Biochemist: The target is a ubiquitin-like domain-containing protein from flowering plants: MKVTVVSRSGRELVKGGLELNDSASVADLQEAIYKRTKKFYPSRQRLTLPLPPGSKDRPIVLNYKKSLKDYCDGNSDNITVVFKDLGPQVSYARFFSGSTWVL

The starting binder is an antibody Fv, numbered sequentially along each chain: VH: QVQLQQSGPGLVKPSQTLSLTCGISGDSVTNEISAWNWLRQSPSRGLEWLGRTYFRSSWENDYAVSMKSRITINPDTSRNQFSLQLNSVTPEDTAVYYCARKRRRYSPYGVFLFDVWGRGTLVTVSS VL: QSVLTQPPSASGTPGQRVTISCSGSSSNIGDYYVNWYQQVPGKPPKLLIYYNKKRLSGVSDRFSGSKSGTSASLAISGLQSEDEADYYCEAYDDSLDAYVFGGGTKLTVL

Computed backbone of the complex, before any changes:
């Protein structure tokens, strides 16, 4: 599956996107982003599904325990995610203990 | 194929609580890309959105301002359903009540659409 | 009274073009996208148009939507007898914290 990763401004964070296994988890995506950027380790990442302009729906924040396919509409060979940098994390290990990601 | 199955009494006395249930098949009430809504329709008031429940890491509820003081919508994950309770009903609450799914569709810029509706339940409020 | 104002009825003959208006305010249509529904008597509403002008898959290209300012419009070209139904516009409203619907337009095909 191909994953397009964009900032809130719409710019690609990872040029050309990422190729992941069809069974890949959100955690696998977070690791791939880290490997490509060398900067944004998983706990720095807030990943959401894109919303159209003028939407009042709350953003869907991707859960690191779930498959990427859980966020697809069942017929996607591509997914786009919006990235936000949460900045350096003082308690990096605590965020990997299953705590809810910061919004 | 997703279906919504409504149940509940069709007659309620004034000042009592209206209670309806919507069963879900082909989807999960905990699906993070879906939201579970109640609406109603009457000849005098037309279509009205009442509120919704949905799961985004935790359960969230949104209610129409006009309904907030009287309405409760609850999920039941063990039965894969969600309910409507409307307190202190009057004859003006007589309507056909619908449950509906609002789901994110059409990647990559998904929109939330009322794409599945229950068949409707006529609830009459009368002495 | 409905927050979104639609004409209560509209009519046309087969082959004609009919337009149904939906008038709102800055708290709804001005800031939020508009959806359109068709309702046949005895059935729940059926989504036709979303995001102002996008047709749902399987909806005829005879149906089109538009939005300008605080108003929206549904157009039906090449009118057919099966188009006879009620039509509703819908948008989110900030002041009511609710999705609001128009009063509906009963379309008659003569």
């Amino acid at each position: 599956m191909k994953v397009t990763v964009v900032s809130r401004s719409g710019r690609e964070l990872v040029k050309g996107g990422l190729e992941l296994n069809d069974s890949a988890s959100v955690a696998d995506l977070q690791e791939a982003i880290y490997k490509r950027t060398k900067k944004f380790y998983p706990s720095r990442q807030r990943l959401t599904l894109p919303l159209p302009p003028g939407s009042k729906d709350r953003p869907i924040v991707l859960n690191y325990k779930k498959s990427l396919k859980d966020y697809c509409d069942g017929n996607s060979d591509n997914i786009t995610v919006v990235f936000k940098d949460l900045g350096p994390q003082v308690s990096y290990a605590r965020f990997f203990s299953g705590s809810t990601w910061v919004l | 194929q997703v279906q919504l199955q409504q149940s509940g009494p069709g007659l309620v006395k004034p000042s009592q609580t209206l209670s309806l249930t919507c069963g879900i098949s082909g989807d999960s009430v905990t699906n993070e890309i879906s939201a579970w809504n109640w609406l109603r329709q009457s000849p005098s008031r037309g279509l009205e959105w009442l509120g919704r429940t949905y799961f985004r890491s935790s359960w969230e509820n949104d209610y129409a301002v006009s309904m907030k003081s009287r309405i409760t919508i609850n999920p039941d994950t063990s039965r894969n359903q969600f309910s409507l309770q409307l307190n202190s009903v009057t004859p003006e609450d007589t309507a056909v009540y619908y449950c509906a799914r609002k789901r994110r569709r059409y990647s990559p810029y998904g929109v939330f659409l009322f794409d599945v509706w229950g068949r409707g339940t006529l609830v009459t409020v009368s002495s | 009274q409905s927050v979104l104002t639609q004409p209560p009825s509209a009519s046309g003959t087969p082959g004609q073009r009919v337009t149904i208006s939906c008038s709102g305010s800055s708290s709804n249509i001005g800031d939020y996208y508009v959806n359109w529904y068709q309702q046949v008597p005895g059935k729940p509403p059926k989504l036709l148009i979303y995001y102002n002008k996008k047709r749902l898959s399987g909806v005829s290209d005879r149906f089109s939507g538009s939005k300008s300012g605080t108003s929206a419009s549904l157009a039906i070209s090449g009118l057919q007898s099966e188009d006879e139904a009620d039509y509703y516009c819908e948008a989110y409203d900030d002041s009511l914290d609710a999705y609001v619907f128009g009063g509906g337009t009963k379309l008659t095909v003569l």

Where do they meet?

Structural biologist: Mainly along the target's loop from Leu49 to Ile60 and around Asp70 to Asp73. Every structure and outcome here comes from prediction, not measurement.

Biochemist: Is heavy F112R neutral for binding?

Structural biologist: No, it is predicted to be detrimental. Phe112 in CDR-H3 rests against target Asp57 and Ile60, and with arginine the complex becomes uncertain. A charge probably substitutes poorly for a ring beside isoleucine.

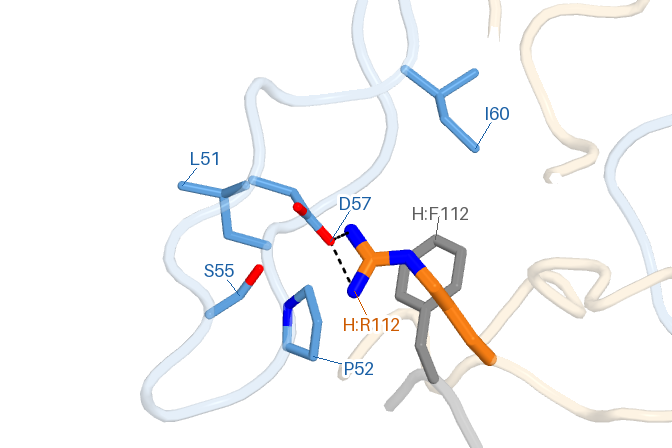
Heavy F112R, old side chain gray and new orange, with target Leu51, Asp57 and Ile60 in blue. In every panel, a dashed line is a polar contact in that particular model; the text counts only contacts that most of the models share.

Biochemist: What does heavy R104N do to binding strength?

Structural biologist: Predicted strength decreases. Arg104 lies against target Leu49 and hydrogen-bonds to the Pro50 backbone. Asparagine gives no reliable placement, perhaps lacking the reach for both jobs.

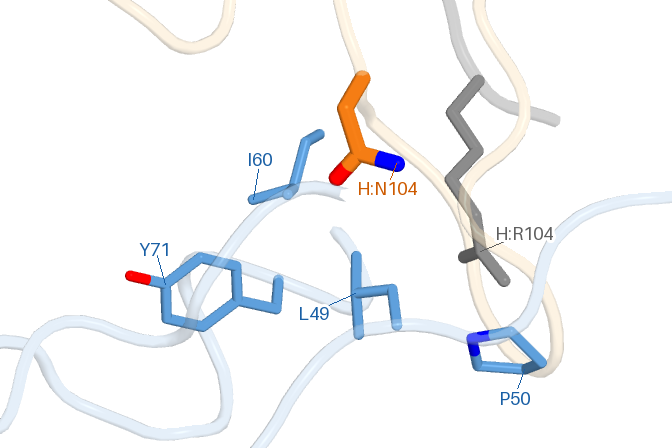
Heavy R104N near target Leu49 and Pro50.

Biochemist: How does heavy R103G with S107T affect recognition?

Structural biologist: Modelled recognition looks essentially the same. Both original residues only graze target Asp73, with Arg103 also near Cys72, so little seems lost when their replacements disengage. Light Tyr32 adds contact with target Gly54.

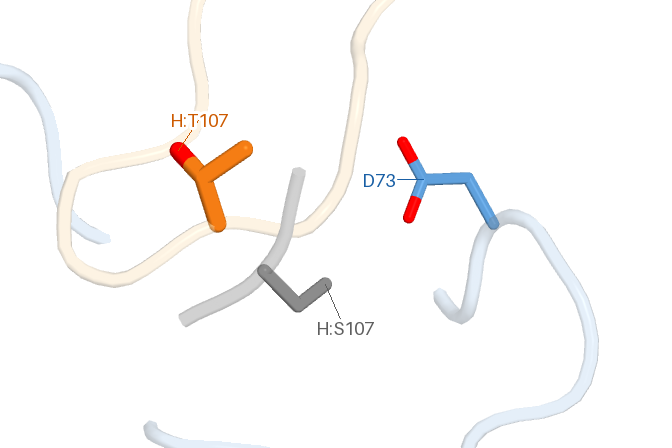
Heavy S107T near target Asp73.

Biochemist: Is heavy F112L with light Y32V a neutral step?

Structural biologist: No, the prediction is worse, with no dependable pose. Smaller side chains replace the rings against target Asp57, Ile60 and Lys56. Lost surface could explain it, at either position.

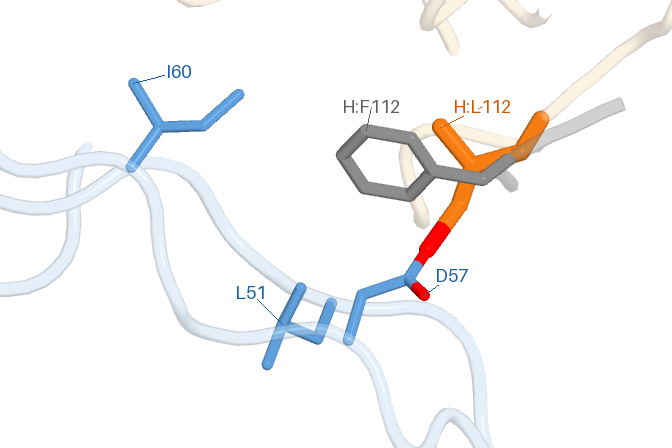
Heavy F112L near target Asp57 and Ile60.

Biochemist: What is the impact of heavy T30S with R103G?

Structural biologist: Computed binding weakens, and the placement becomes doubtful. Thr30 only brushes target Lys66, and glycine at 103 is tolerated in the earlier pairing, so the contacts don't explain this.

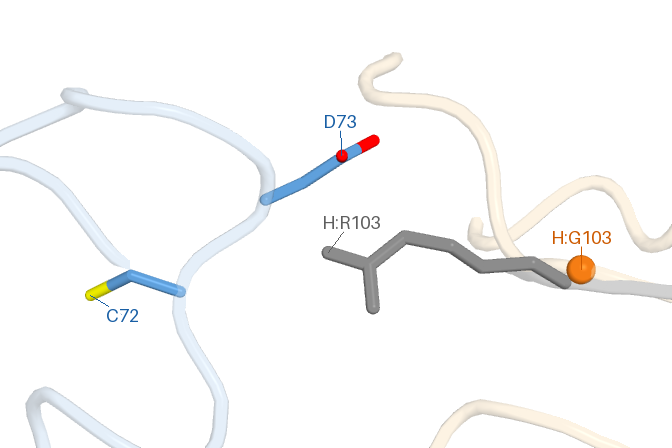
Heavy R103G near target Cys72 and Asp73.

Biochemist: How about recognition with heavy I33D?

Structural biologist: It is predicted to suffer. Ile33 in CDR-H1 nestles against target Ile60 and Tyr71, while aspartate yields no convincing complex. Burying a carboxylate in that hydrophobic patch is probably costly.

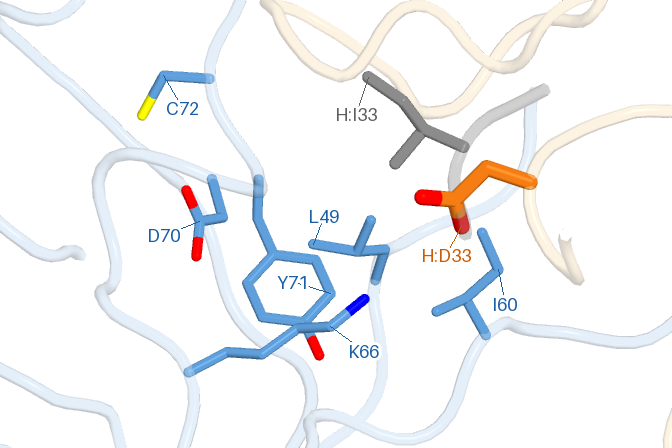
Heavy I33D near target Ile60 and Tyr71.

Biochemist: Is heavy R56K with P108E neutral?

Structural biologist: No, it is detrimental in the model, and the pose is unresolved. Arg56 in CDR-H2 leans on target Ile60, while Pro108 skims Pro50 and Thr80. Lysine keeps the charge but loses the flat guanidinium, which may matter, though neither substitution is isolated.

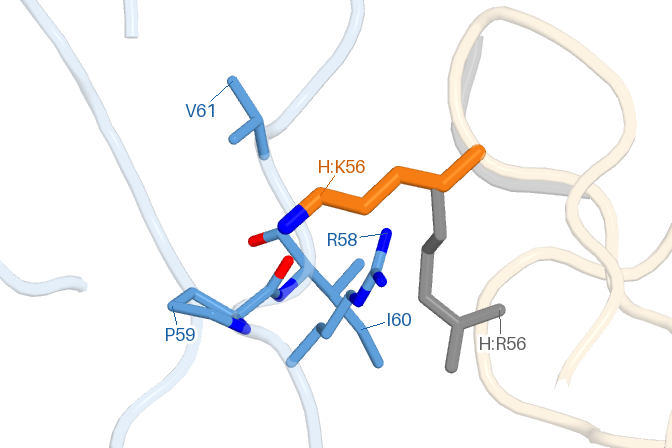
Heavy R56K, laid onto the earlier design's pose, near target Arg58 and Ile60.

Biochemist: What do heavy R52Y and light Y92F do to strength?

Structural biologist: Expected strength falls, with no settled arrangement. Arg52 forms a salt bridge with target Asp57, which tyrosine cannot. That seems the likelier cost, since phenylalanine preserves the ring that Tyr92 sets against target Lys56.

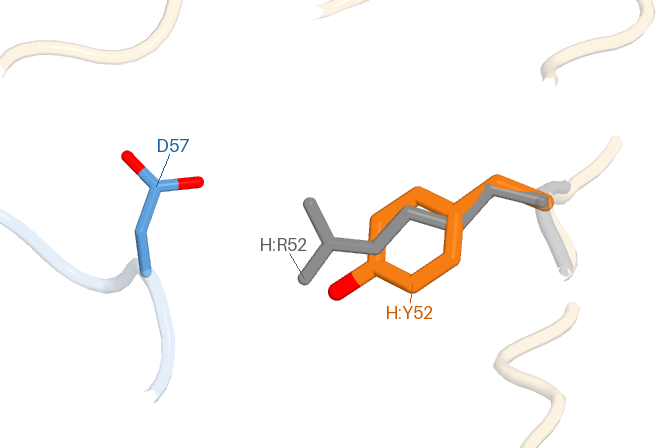
Heavy R52Y, laid onto the earlier design's pose, near target Asp57.

Biochemist: How does recognition respond to heavy F112Y with light L56R?

Structural biologist: Predicted recognition declines, and the pose is again uncertain. Light Leu56 has no lasting target contact, so suspicion falls on the added hydroxyl near target Asp57 and Ile60, without proof.

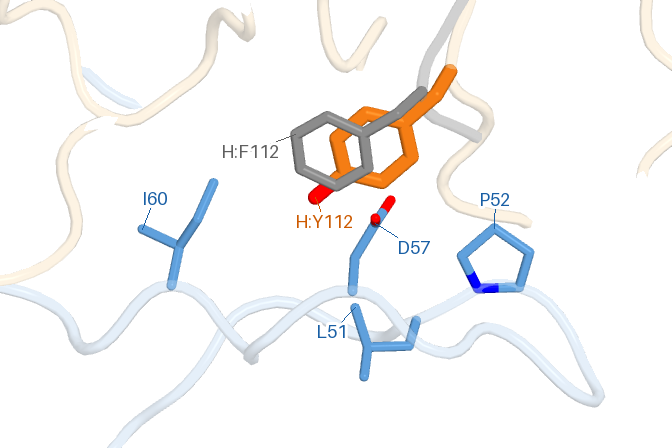
Heavy F112Y near target Asp57 and Ile60.

Biochemist: Is light Y99W neutral?

Structural biologist: No, it is predicted to be strongly beneficial and becomes the baseline. Tyr99 in CDR-L3 hydrogen-bonds to target Asp57, whereas tryptophan lies against Lys56. Light Tyr32 also gains target Ser55, and light Tyr33 makes a backbone-to-backbone hydrogen bond with Gly54. The broader ring seems to seat this loop better.

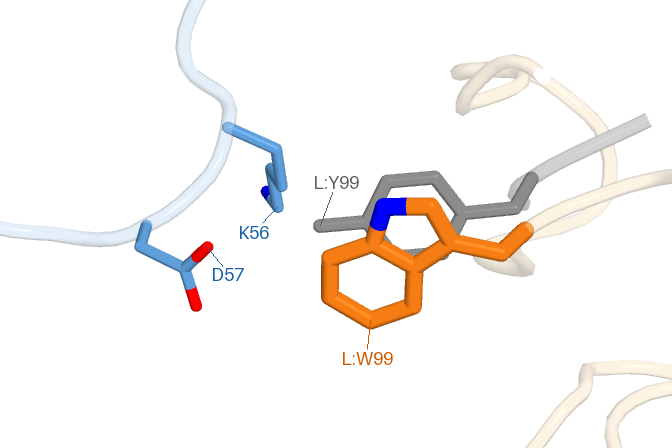
Light Y99W near target Lys56 and Asp57.

Biochemist: What is the impact of heavy K102A with light W99Y?

Structural biologist: Modelled strength drops sharply, leaving no trustworthy pose. Reverting surrenders the tryptophan against target Lys56, which may be enough. Alanine also removes a positive charge at the edge of target Asp57.

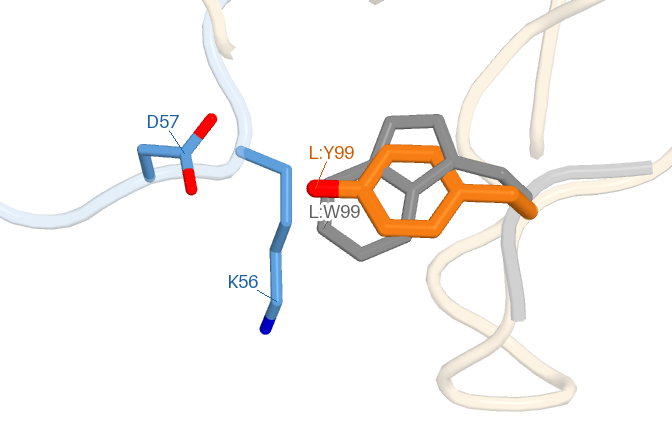
Light W99Y, laid onto the earlier design's pose, near target Lys56 and Asp57.

Biochemist: And recognition with heavy R104V and Y106F?

Structural biologist: It suffers greatly in the prediction, which finds no clear placement. Tyr106 touches target Asp73 and bonds to it through its own backbone, as phenylalanine still could. Valine, like asparagine earlier, probably cannot replace Arg104 at target Leu49 and Pro50.

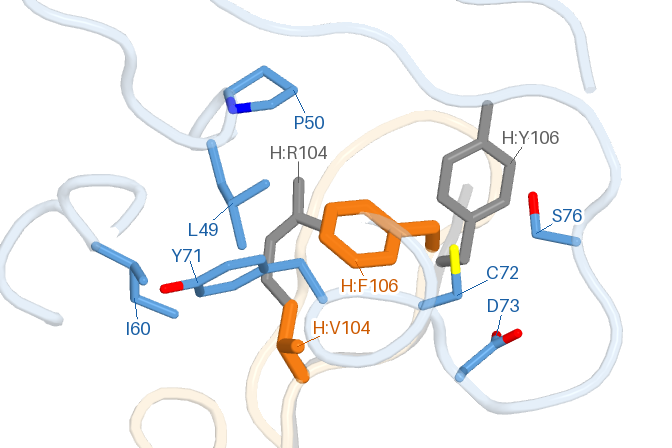
Heavy R104V and Y106F near target Leu49, Pro50 and Asp73.

Biochemist: Is heavy N31R with E32P neutral?

Structural biologist: No, it is beneficial in the model, and both enter the baseline. Asn31 hardly reaches target Asp70, but arginine hydrogen-bonds to the backbones of Asp70 and Cys72. Proline gives up Glu32's Lys66 contact and Tyr71 hydrogen bond, resting against Asp70 and Tyr71. Heavy Arg103 and Ser107 gain bonds to target Asp73, although heavy Tyr106 loses its packing there. A more positive loop may suit this acidic stretch.

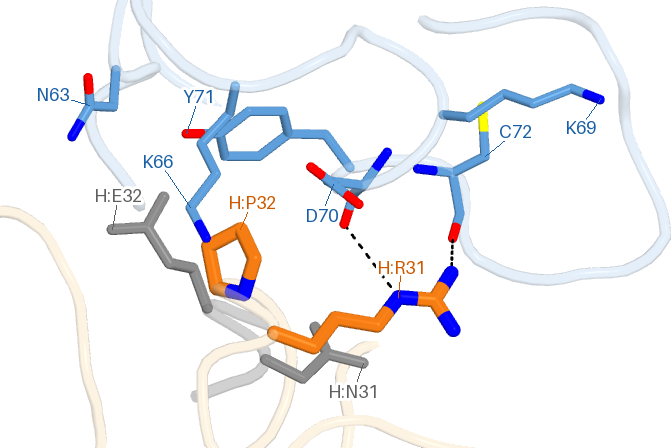
Heavy N31R and E32P near target Asp70, Tyr71 and Cys72.

Biochemist: What do heavy P32L and R103M do to strength?

Structural biologist: Predicted strength increases, and both join the baseline. Leucine keeps target Tyr71 and exchanges Asp70 for Lys66. Methionine stays against target Asp73 without arginine's backbone bond. Heavy Tyr54 gains a hydrogen bond to target Arg58, while heavy Arg31 loses its bond to Asp70 and Ser107 those to Asp73. Better nonpolar fit may outweigh those losses.

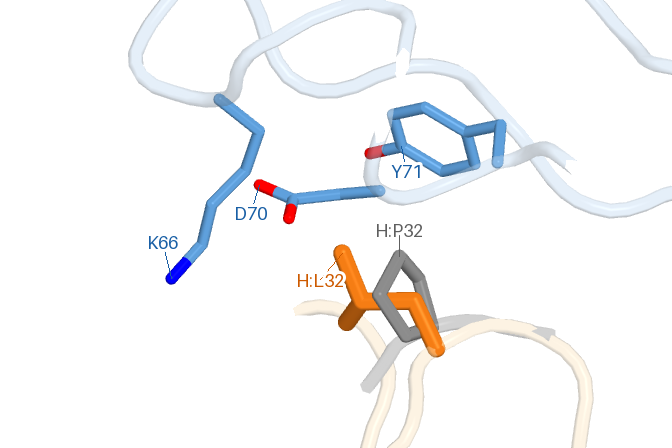
Heavy P32L near target Lys66, Asp70 and Tyr71.

Biochemist: How does light Y33Q with W99K affect recognition?

Structural biologist: Computed recognition suffers. Glutamine loses Tyr33's hold on target Gly54 and Ser55, merely skirting Pro53, and lysine abandons tryptophan's contacts with Lys56 and Asp57. Light Asp94 gains a salt bridge to target Lys56, but heavy Arg52 loses its own to Asp57. Flexible polar side chains apparently cradle this loop less well.

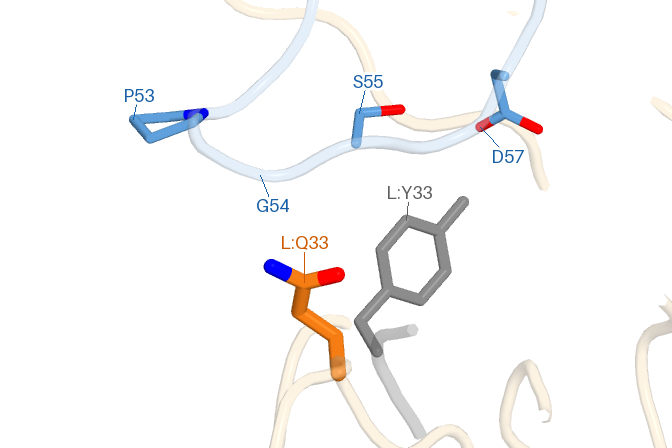
Light Y33Q near target Pro53, Gly54 and Ser55.

Biochemist: Is heavy P108E with Y109T neutral?

Structural biologist: Yes, roughly neutral in the prediction, so the baseline stays. Glutamate loses proline's contact with target Thr80. Tyr109 covers target Pro50 and Pro52, while threonine only grazes Leu51 and Pro52. These contacts seem dispensable.

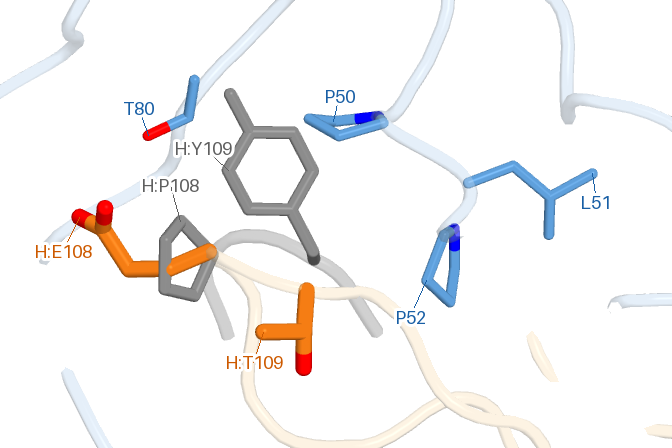
Heavy P108E and Y109T near target Pro50, Pro52 and Thr80.

Biochemist: What is the impact of heavy I33F with P108L?

Structural biologist: Predicted strength decreases steeply, with no credible pose. Ile33 fits among target Ile60, Tyr71 and Asp73, where a ring may be too bulky. Leucine replaces the proline beside target Thr80 and could contribute, although glutamate is tolerated there in the previous step.

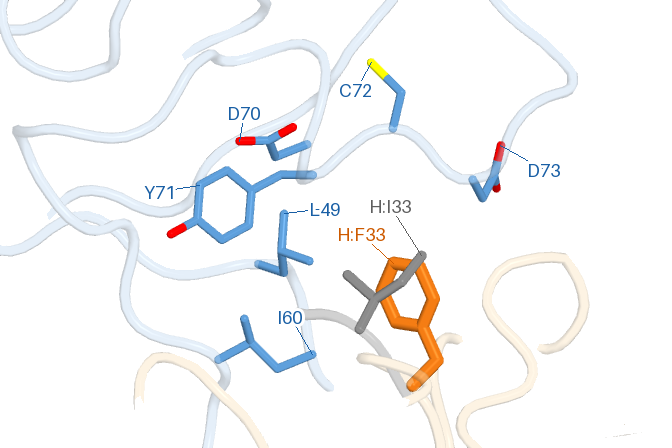
Heavy I33F near target Ile60, Tyr71 and Asp73.

Biochemist: How does recognition fare with heavy L32P and light Y33R?

Structural biologist: Much worse in the model. Proline trades target Lys66 back for Asp70, and arginine loses the Gly54 backbone bond, scarcely meeting Ser55. Light Tyr32, light Trp99 and heavy Tyr109 also shed contacts with that loop. A new salt bridge from heavy Glu60 to target Arg58 and a bond from heavy Ser107 to Asp73 don't compensate. Either substitution could be responsible.

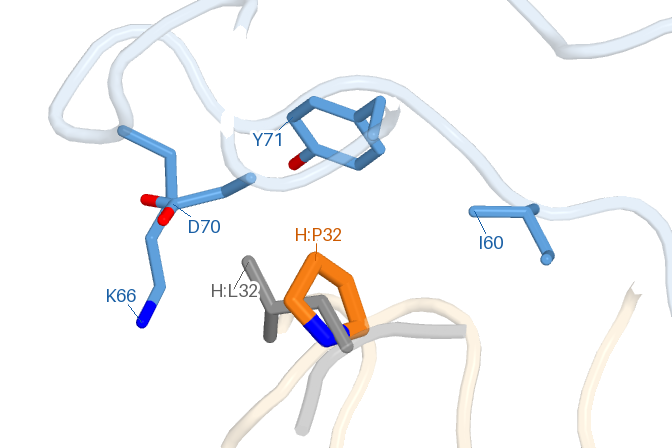
Heavy L32P near target Lys66, Asp70 and Tyr71.

Biochemist: Which design comes out best?

Structural biologist: The one carrying heavy N31R, E32L and R103M with light Y99W. It is predicted to bind far better than the start, with a confidently modelled interface: VH: QVQLQQSGPGLVKPSQTLSLTCGISGDSVTRLISAWNWLRQSPSRGLEWLGRTYFRSSWENDYAVSMKSRITINPDTSRNQFSLQLNSVTPEDTAVYYCARKMRRYSPYGVFLFDVWGRGTLVTVSS VL: QSVLTQPPSASGTPGQRVTISCSGSSSNIGDYYVNWYQQVPGKPPKLLIYYNKKRLSGVSDRFSGSKSGTSASLAISGLQSEDEADYYCEAYDDSLDAWVFGGGTKLTVL

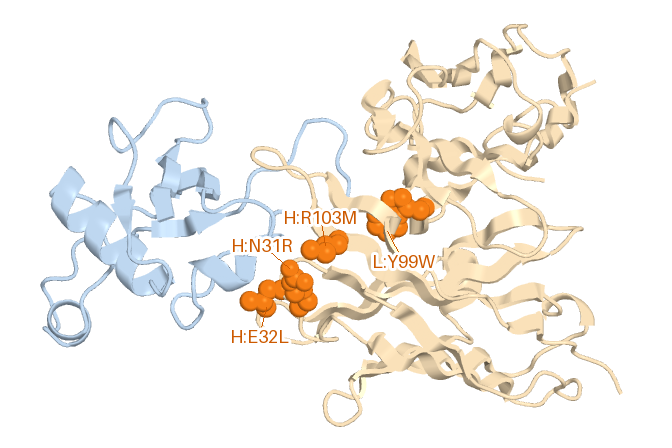
The final complex, target pale blue and binder pale orange, with side chains that differ from the start as orange spheres.

Biochemist: So what does this target want?

Structural biologist: The predictions favor aromatic rings around target Gly54 to Asp57: light Tyr32, Tyr33, Tyr92 and, most clearly, Trp99. They favor heavy Phe112 and a compact hydrophobic Ile33 at target Ile60, and the long heavy Arg104 at Leu49 and Pro50. Heavy Arg52 and Lys102 supply positive charge for target Asp57. Around target Tyr71 and Asp73, heavy Arg31, Leu32 and Met103 are favored, though none is tested alone.

Heavy 107 to 109 look more permissive. The predictions argue against charge at heavy 33 or 112 and against shortening heavy 104. Less certainly, they discourage extra bulk at heavy 33 and swapping the light-chain rings for small or flexible side chains.